Researcher: The target is a gamma carbonic anhydrase family protein from Deferribacterales.

Target sequence: MNNVRKRILKTPETGERVFIASNATVFGDITLCDDVSIWYNVVIRADVERVEIGECSNVQDGTVIHVTKDKYPTIIGKNVTIGHNATLHGCKIKDNVLVGIGAIILDNTVISENTIIAAGTLVPPNKTFPPNSLIMGSPGKVVKTLTGEEIKSITDYAERYVKYKDIYLELKNSGHKF

Starting minibinder: SELTKADVKSFVNAALDEENRKRILAIIDGLSEEQGERLVDLFEEYVQKRPMAVMLPSDELAKMLESLIARAKQ

Structure prediction before any mutation:
């Protein structure tokens, strides 16, 4: 009713140098900060709560992001990589996190900064994990504390995707369709 | 070990393409209980040492898993 109609009709807010793949579905109360990239077959539906994605983050092919009506937005920080076919629903992902392929992260969960979520991990609702962690399993559990070098690798990966999407933007500006 | 055999299979189901997934799961399901426990330990050690391995392509992950399985059978 009230806010749902308003959110559905809202034009997503995008920063500079944002790439959105031609077949991605991105609508509703969404903020995409500078250098964000949204890849093929991604669905971001911010119809019943907001979605925010911080600068230099990438959402890879087939990932679904949704929210819980009037209760849990999905908030993603800076330098976050969301791998292929992930499901993020009403969660908060802090800065410099890598979410592995096929991971599922559910309502009211907080993934703290500098963390790797391994492929296939299921994080149930209402979990908060410490920073600097490798999280694995179904249900997800902390397997180790990451080293500084491993944490830097998360940043490097996100930066690589920024450069990668710049190529797509350059080709798009040259008349190619993506 | 913090991980279980089911956790390794969840990783395989998510990270490998259909062809590699089918082959690797069949091999894992054929392991003895003792071999399965060794595989879990080897897998946990590997990902702890190389956390970014979770982003490797399916063929590379399959080769890594086959190597660990071979070691688990020894």
């Amino acid at each position: 009713m009230n806010n749902v109609r308003k959110r559905i009709l809202k034009t997503p807010e995008t920063g500079e140098r944002v790439f959105i793949a031609s077949n991605a579905t991105v609508f509703g109360d969404i903020t995409l900060c500078d250098d964000v990239s949204i890849w093929y077959n991604v669905v971001i539906r911010a119809d019943v709560e907001r979605v925010e994605i911080g600068e230099c983050s990438n959402v890879q092919d087939g990932t679904v992001i949704h929210v819980t009506k009037d209760k849990y937005p999905t908030i993603i920080g800076k330098n976050v990589t969301i791998g292929h076919n992930a499901t993020l629903h009403g969660c908060k992902i802090k800065d410099n996190v890598l979410v592995g392929i096929g991971a599922i992260i559910l309502d009211n969960t907080v993934i703290s900064e500098n963390t790797i979520i391994a492929a296939g991990t299921l994080v149930p609702p209402n979990k908060t994990f410490p920073p600097n962690s490798l999280i694995m399993g179904s249900p997800g559990k902390v397997v180790k504390t990451l080293t500084g070098e491993e944490i830097k690798s998360i940043t490097d990966y996100a930066e690589r995707y920024v450069k990668y999407k710049d190529i797509y933007l350059e080709l798009k500006n040259s008349g190619h369709k993506f | 070990s913090e991980l279980t055999k089911a956790d390794v299979k969840s990783f395989v189901n998510a990270a490998l393409d259909e062809e590699n997934r089918k082959r690797i799961l069949a091999i894992i399901d054929g392991l003895s209980e003792e071999q399965g426990e060794r595989l879990v330990d080897l897998f946990e050690e590997y990902v702890q040492k190389r956390p970014m391995a979770v982003m490797l392509p399916s063929d590379e992950l399959a080769k890594m898993l086959e190597s660990l399985i071979a070691r688990a059978k020894q």

Everything said here about structures and binding comes from computational prediction rather than measurement.

What does D7→E do? The binder's D7 touches target G137, hydrogen-bonds to the S138 backbone and forms a salt bridge with K141.

Modeller: It ranks worse than the starting design, which remains the current lead. Glutamate keeps those interactions, and binder S10 gains a hydrogen bond to the target's G120 backbone, so the contacts don't explain the drop.

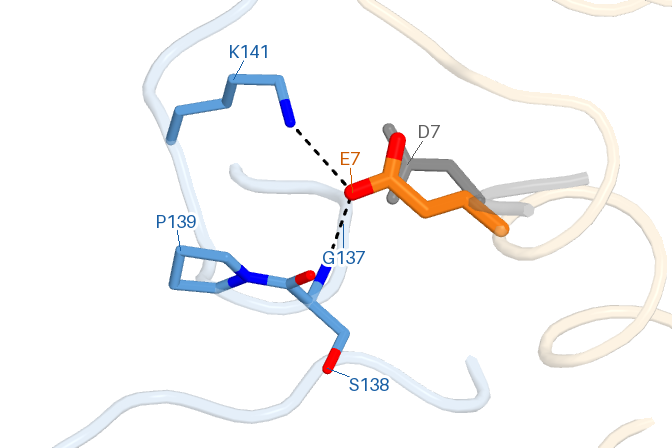
D7→E near target G137, S138 and K141, with the old side chain gray, the new one orange and target residues blue. The close-ups each come from a single predicted structure, whose polar contacts are dashed; the text follows the consensus of the predictions, so the two can differ.

Researcher: Binder V47, in helix 3, rests against target M136. What about V47→N?

Modeller: Predicted affinity is lower. Asparagine still reaches M136, and the same S10 hydrogen bond appears, but a polar amide is probably a poorer partner for methionine.

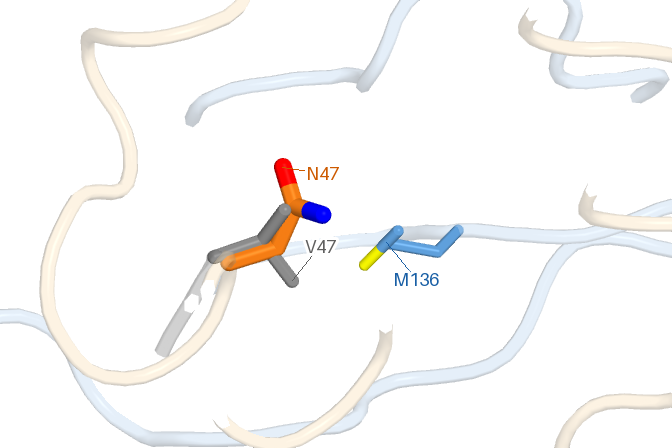
V47→N beside target M136.

Researcher: And Q48→K? This binder glutamine lies against target V143 and K144, hydrogen-bonding to the V143 backbone and, through its own backbone, to K144.

Modeller: The mutant ranks better and becomes the current lead. Lysine gives up the bond to V143 but keeps the rest. Its long hydrocarbon stem may suit this surface, though no new contact accounts for the gain.

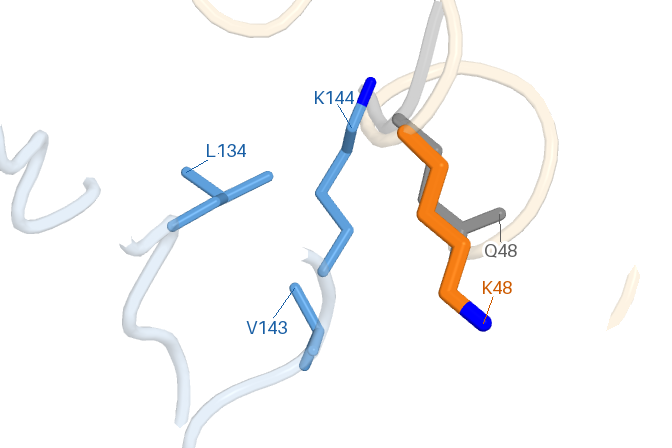
Q48→K with target L134, V143 and K144.

Researcher: With that lysine against target V143 and K144, how does K48→I fare?

Modeller: It comes out far behind in the prediction, with no reliable binding arrangement. Isoleucine branches close to the backbone and may not fit where a flexible chain does. K48 stays.

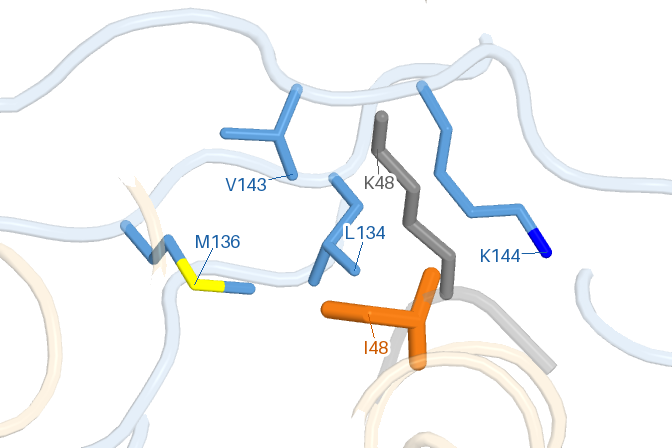
K48→I with target L134, M136, V143 and K144.

Researcher: Binder F43 also contacts target M136. What happens with F43→Y?

Modeller: It is predicted to impair binding. Tyrosine still meets M136, and binder P51 gains target I116. However, binder L3 loses target V143, A14 loses target A119, and D7 loses its salt bridge. The added hydroxyl may shift how the binder sits.

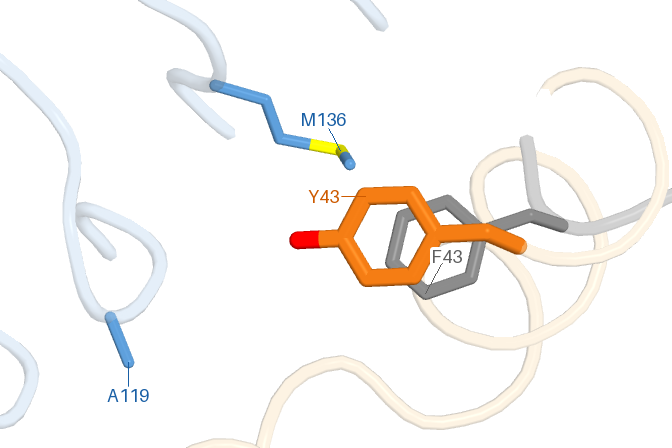
F43→Y with target A119 and M136.

Researcher: What about K48→N, replacing the lysine that lies along target V143 and K144?

Modeller: That ranks worse. Asparagine keeps the K144 contact and backbone bond but loses V143, although binder F11 picks up target M136. It is probably too short to cover the surface that glutamine and lysine reach.

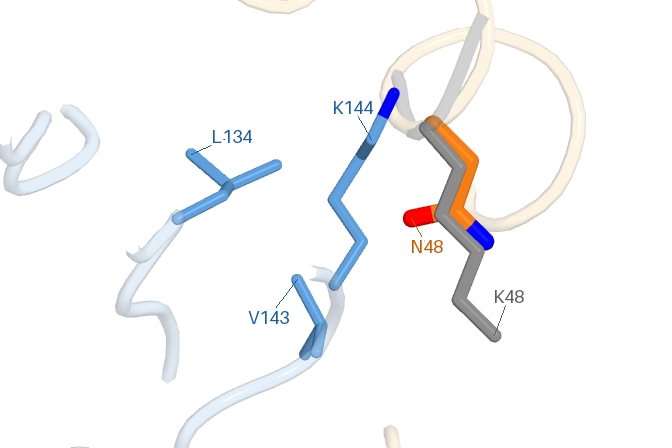
K48→N with target L134, V143 and K144.

Researcher: E2, in the binder's N-terminal loop, only grazes target K141 and V143. What does E2→I do?

Modeller: Predicted affinity is higher, so I2 joins K48 in the current lead. Isoleucine settles against both residues, presumably because its nonpolar side chain suits valine and the hydrocarbon part of lysine.

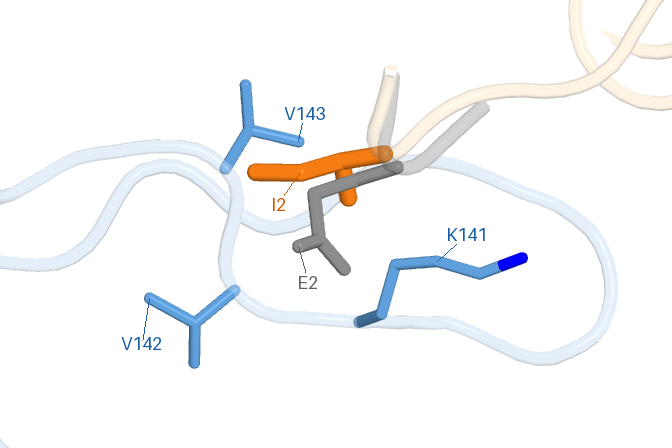
E2→I with target K141, V142 and V143.

Researcher: How about F11→L/A14→S/K49→W? Binder F11 and A14, in helix 1, contact target A119, while K49 hardly reaches target E150.

Modeller: This mutant ranks far worse, and no dependable pose emerges. Losing the ring and adding polarity beside A119 could both matter, as could the bulky tryptophan, but their effects can't be separated.

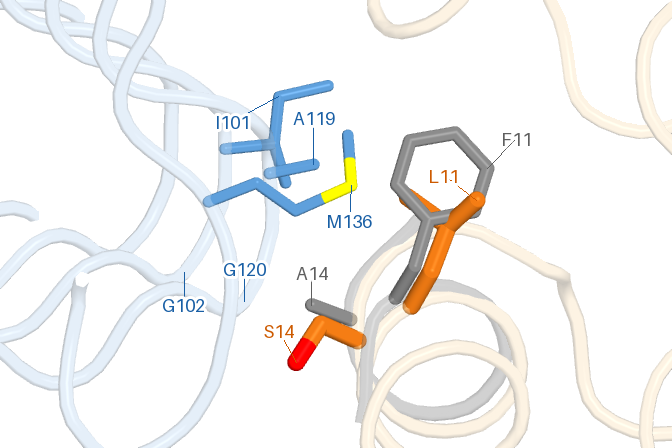
A14→S and F11→L with target I101, G102, A119, G120 and M136.

Researcher: And S10→A, where the binder just brushes target G120 and S138?

Modeller: The prediction is essentially unchanged, and the current lead keeps serine. Alanine makes equally faint contact, suggesting that the hydroxyl contributes little.

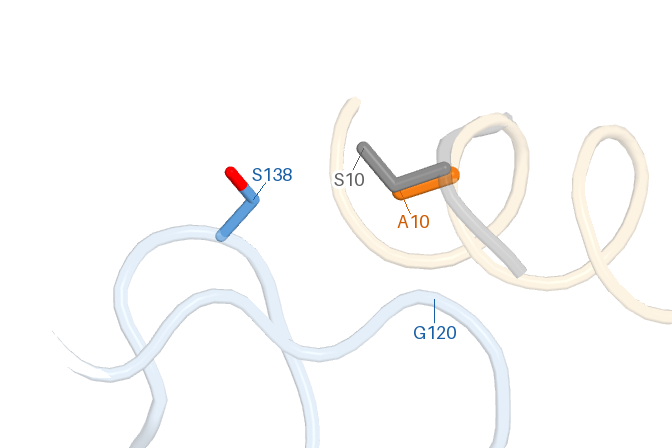
S10→A with target G120 and S138.

Researcher: K63, in binder helix 5, has no consistent target contact. What does K63→A do?

Modeller: It ranks about level and isn't kept. Alanine makes no lasting contact either, consistent with a position outside the interface.

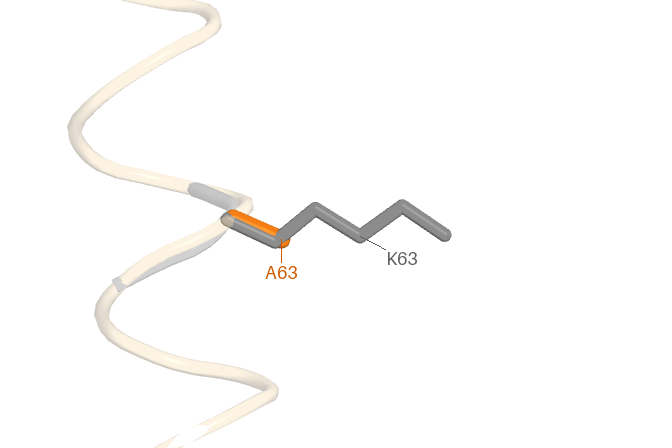
K63→A, with no target residue close enough to draw.

Researcher: What about K49→I alone, given that lysine's marginal contact with target E150?

Modeller: It comes out behind in the prediction. Isoleucine is just as marginal, so the contacts offer no explanation. Perhaps lysine's charge helps near the glutamate, or this spot prefers a water-friendly residue.

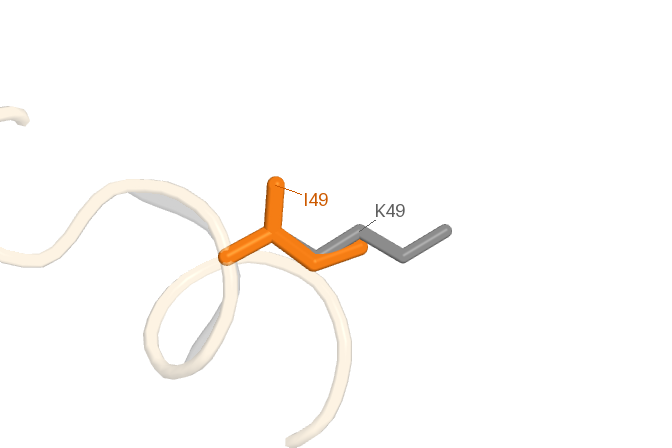
K49→I, with no target residue close enough to draw.

Researcher: And F11→I, changing the binder ring that sits on target A119?

Modeller: Predicted affinity is lower, so F11 stays. Isoleucine still touches A119, but probably covers it less well than a broad, flat ring.

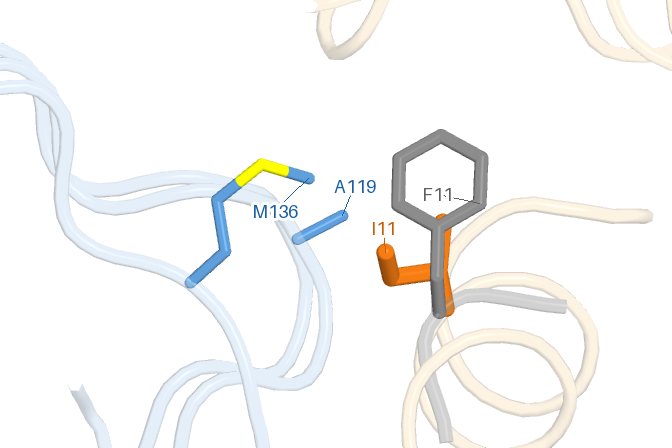
F11→I with target A119 and M136.

Researcher: How does A14→P/M55→A/S67→D fare? Binder A14 touches target A119, M55 in helix 4 meets target L98 and Y157, and S67 has no stable contact.

Modeller: It is predicted to improve binding, and all three replacements enter the current lead. P14 contacts target I101, G102, A119 and G120. A55 keeps L98, loses Y157 and forms a backbone-to-backbone hydrogen bond with target I101. D67 stays clear of the interface.

Elsewhere, binder V54 trades its contact with target A118 for a backbone bond with A119, F11 gains target M136, and M52 gains target I154. A smaller residue at 55 may let the backbones approach while proline fills space nearby, but no single replacement can be credited.

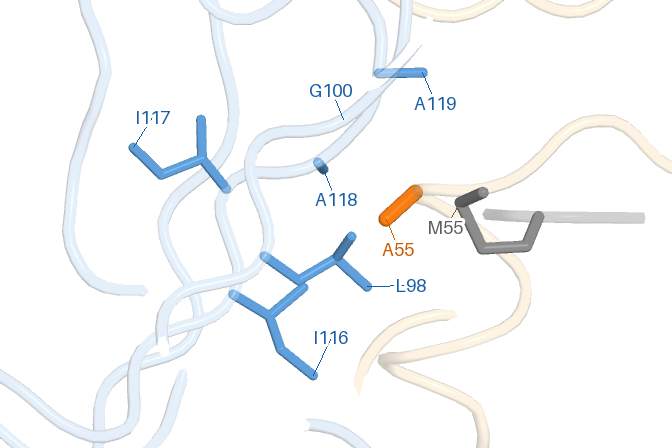
M55→A with target L98, G100 and I116 to A119, the old binder laid onto the new pose.

Researcher: What about D7→N/P51→R/M52→T? Binder D7 meets target G137, S138 and K141. P51 sits against target L134, L146 and E150, and M52 against target L98, I116, S153, I154 and Y157.

Modeller: It falls far behind in the prediction, leaving no trustworthy pose. It removes the charge facing K141, puts a large charged residue by the leucines and shortens a nonpolar anchor. Any of these could be responsible.

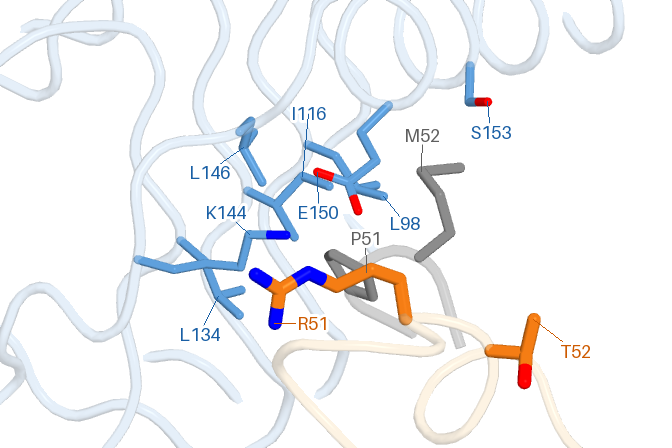
P51→R and M52→T with target L98, I116, L134, L146, E150 and S153.

Researcher: P57, in a binder loop, touches target I101. What does P57→L do?

Modeller: Predicted affinity is about the same, and proline stays. Leucine contacts target I101 and A119, and binder P51 gains target I116. Meanwhile binder F11, P14 and M52 lose target A119, I101 and I154 respectively, so gains and losses may cancel.

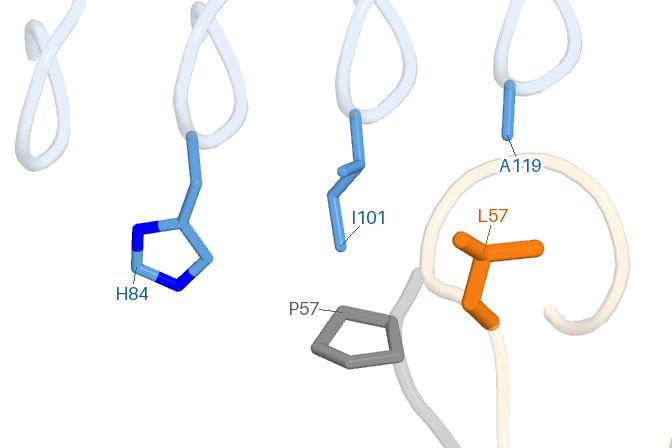
P57→L with target H84, I101 and A119.

Researcher: And L3→F/F11→Y/A15→V? Binder L3 contacts target M136 and V143, F11 contacts target A119 and M136, and A15 only skims target I101.

Modeller: The mutant ranks worse. F3 and Y11 keep the same partners, and V15 now presses against I101. The larger side chains may crowd the interface, but the contacts identify no cause.

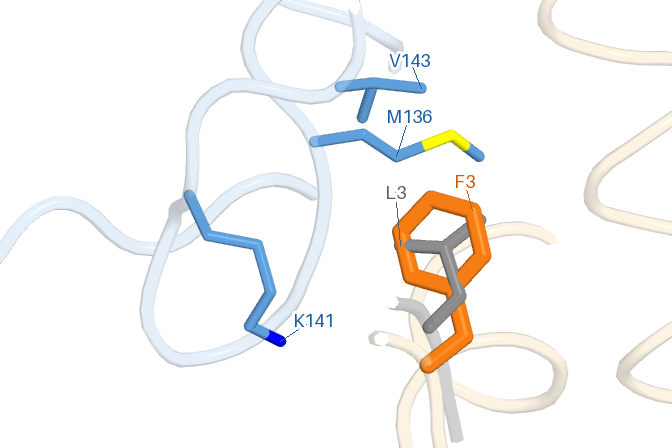
L3→F with target M136, K141 and V143.

Researcher: Which design is best overall?

Modeller: The current lead, E2→I/A14→P/Q48→K/M55→A/S67→D, which ranks far better than the start and has a confidently predicted interface.

Final sequence: SILTKADVKSFVNPALDEENRKRILAIIDGLSEEQGERLVDLFEEYVKKRPMAVALPSDELAKMLEDLIARAKQ

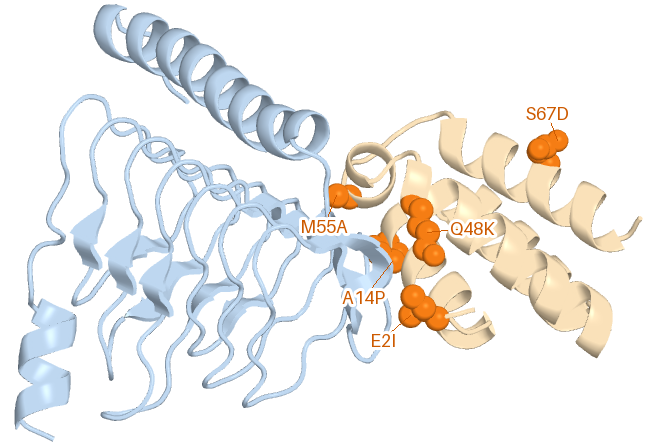
The final complex, with the target pale blue, the binder pale orange and the changed side chains as orange spheres.

Researcher: What does this target want from a binder?

Modeller: The predictions favor nonpolar cover for target M136, V143 and A119, supplied by binder I2, L3, F11, F43 and V47. They prefer aspartate at binder position 7, facing target K141, and long, flexible lysine at 48, along target V143 and K144.

Binder P51, M52 and L56 cover the target's hydrophobic patch, which includes L98, L134 and Y157. Compact P14 and A55 accompany backbone hydrogen bonds to target I101 and A119, though the evidence for 14, 51, 52 and 55 comes only from combined replacements.

Binder positions 10, 57 and 63 tolerate the replacements tried. The predictions argue against added polarity at 43 or 47, a longer acid at 7, a short or branched residue at 48, and isoleucine at 11 or 49.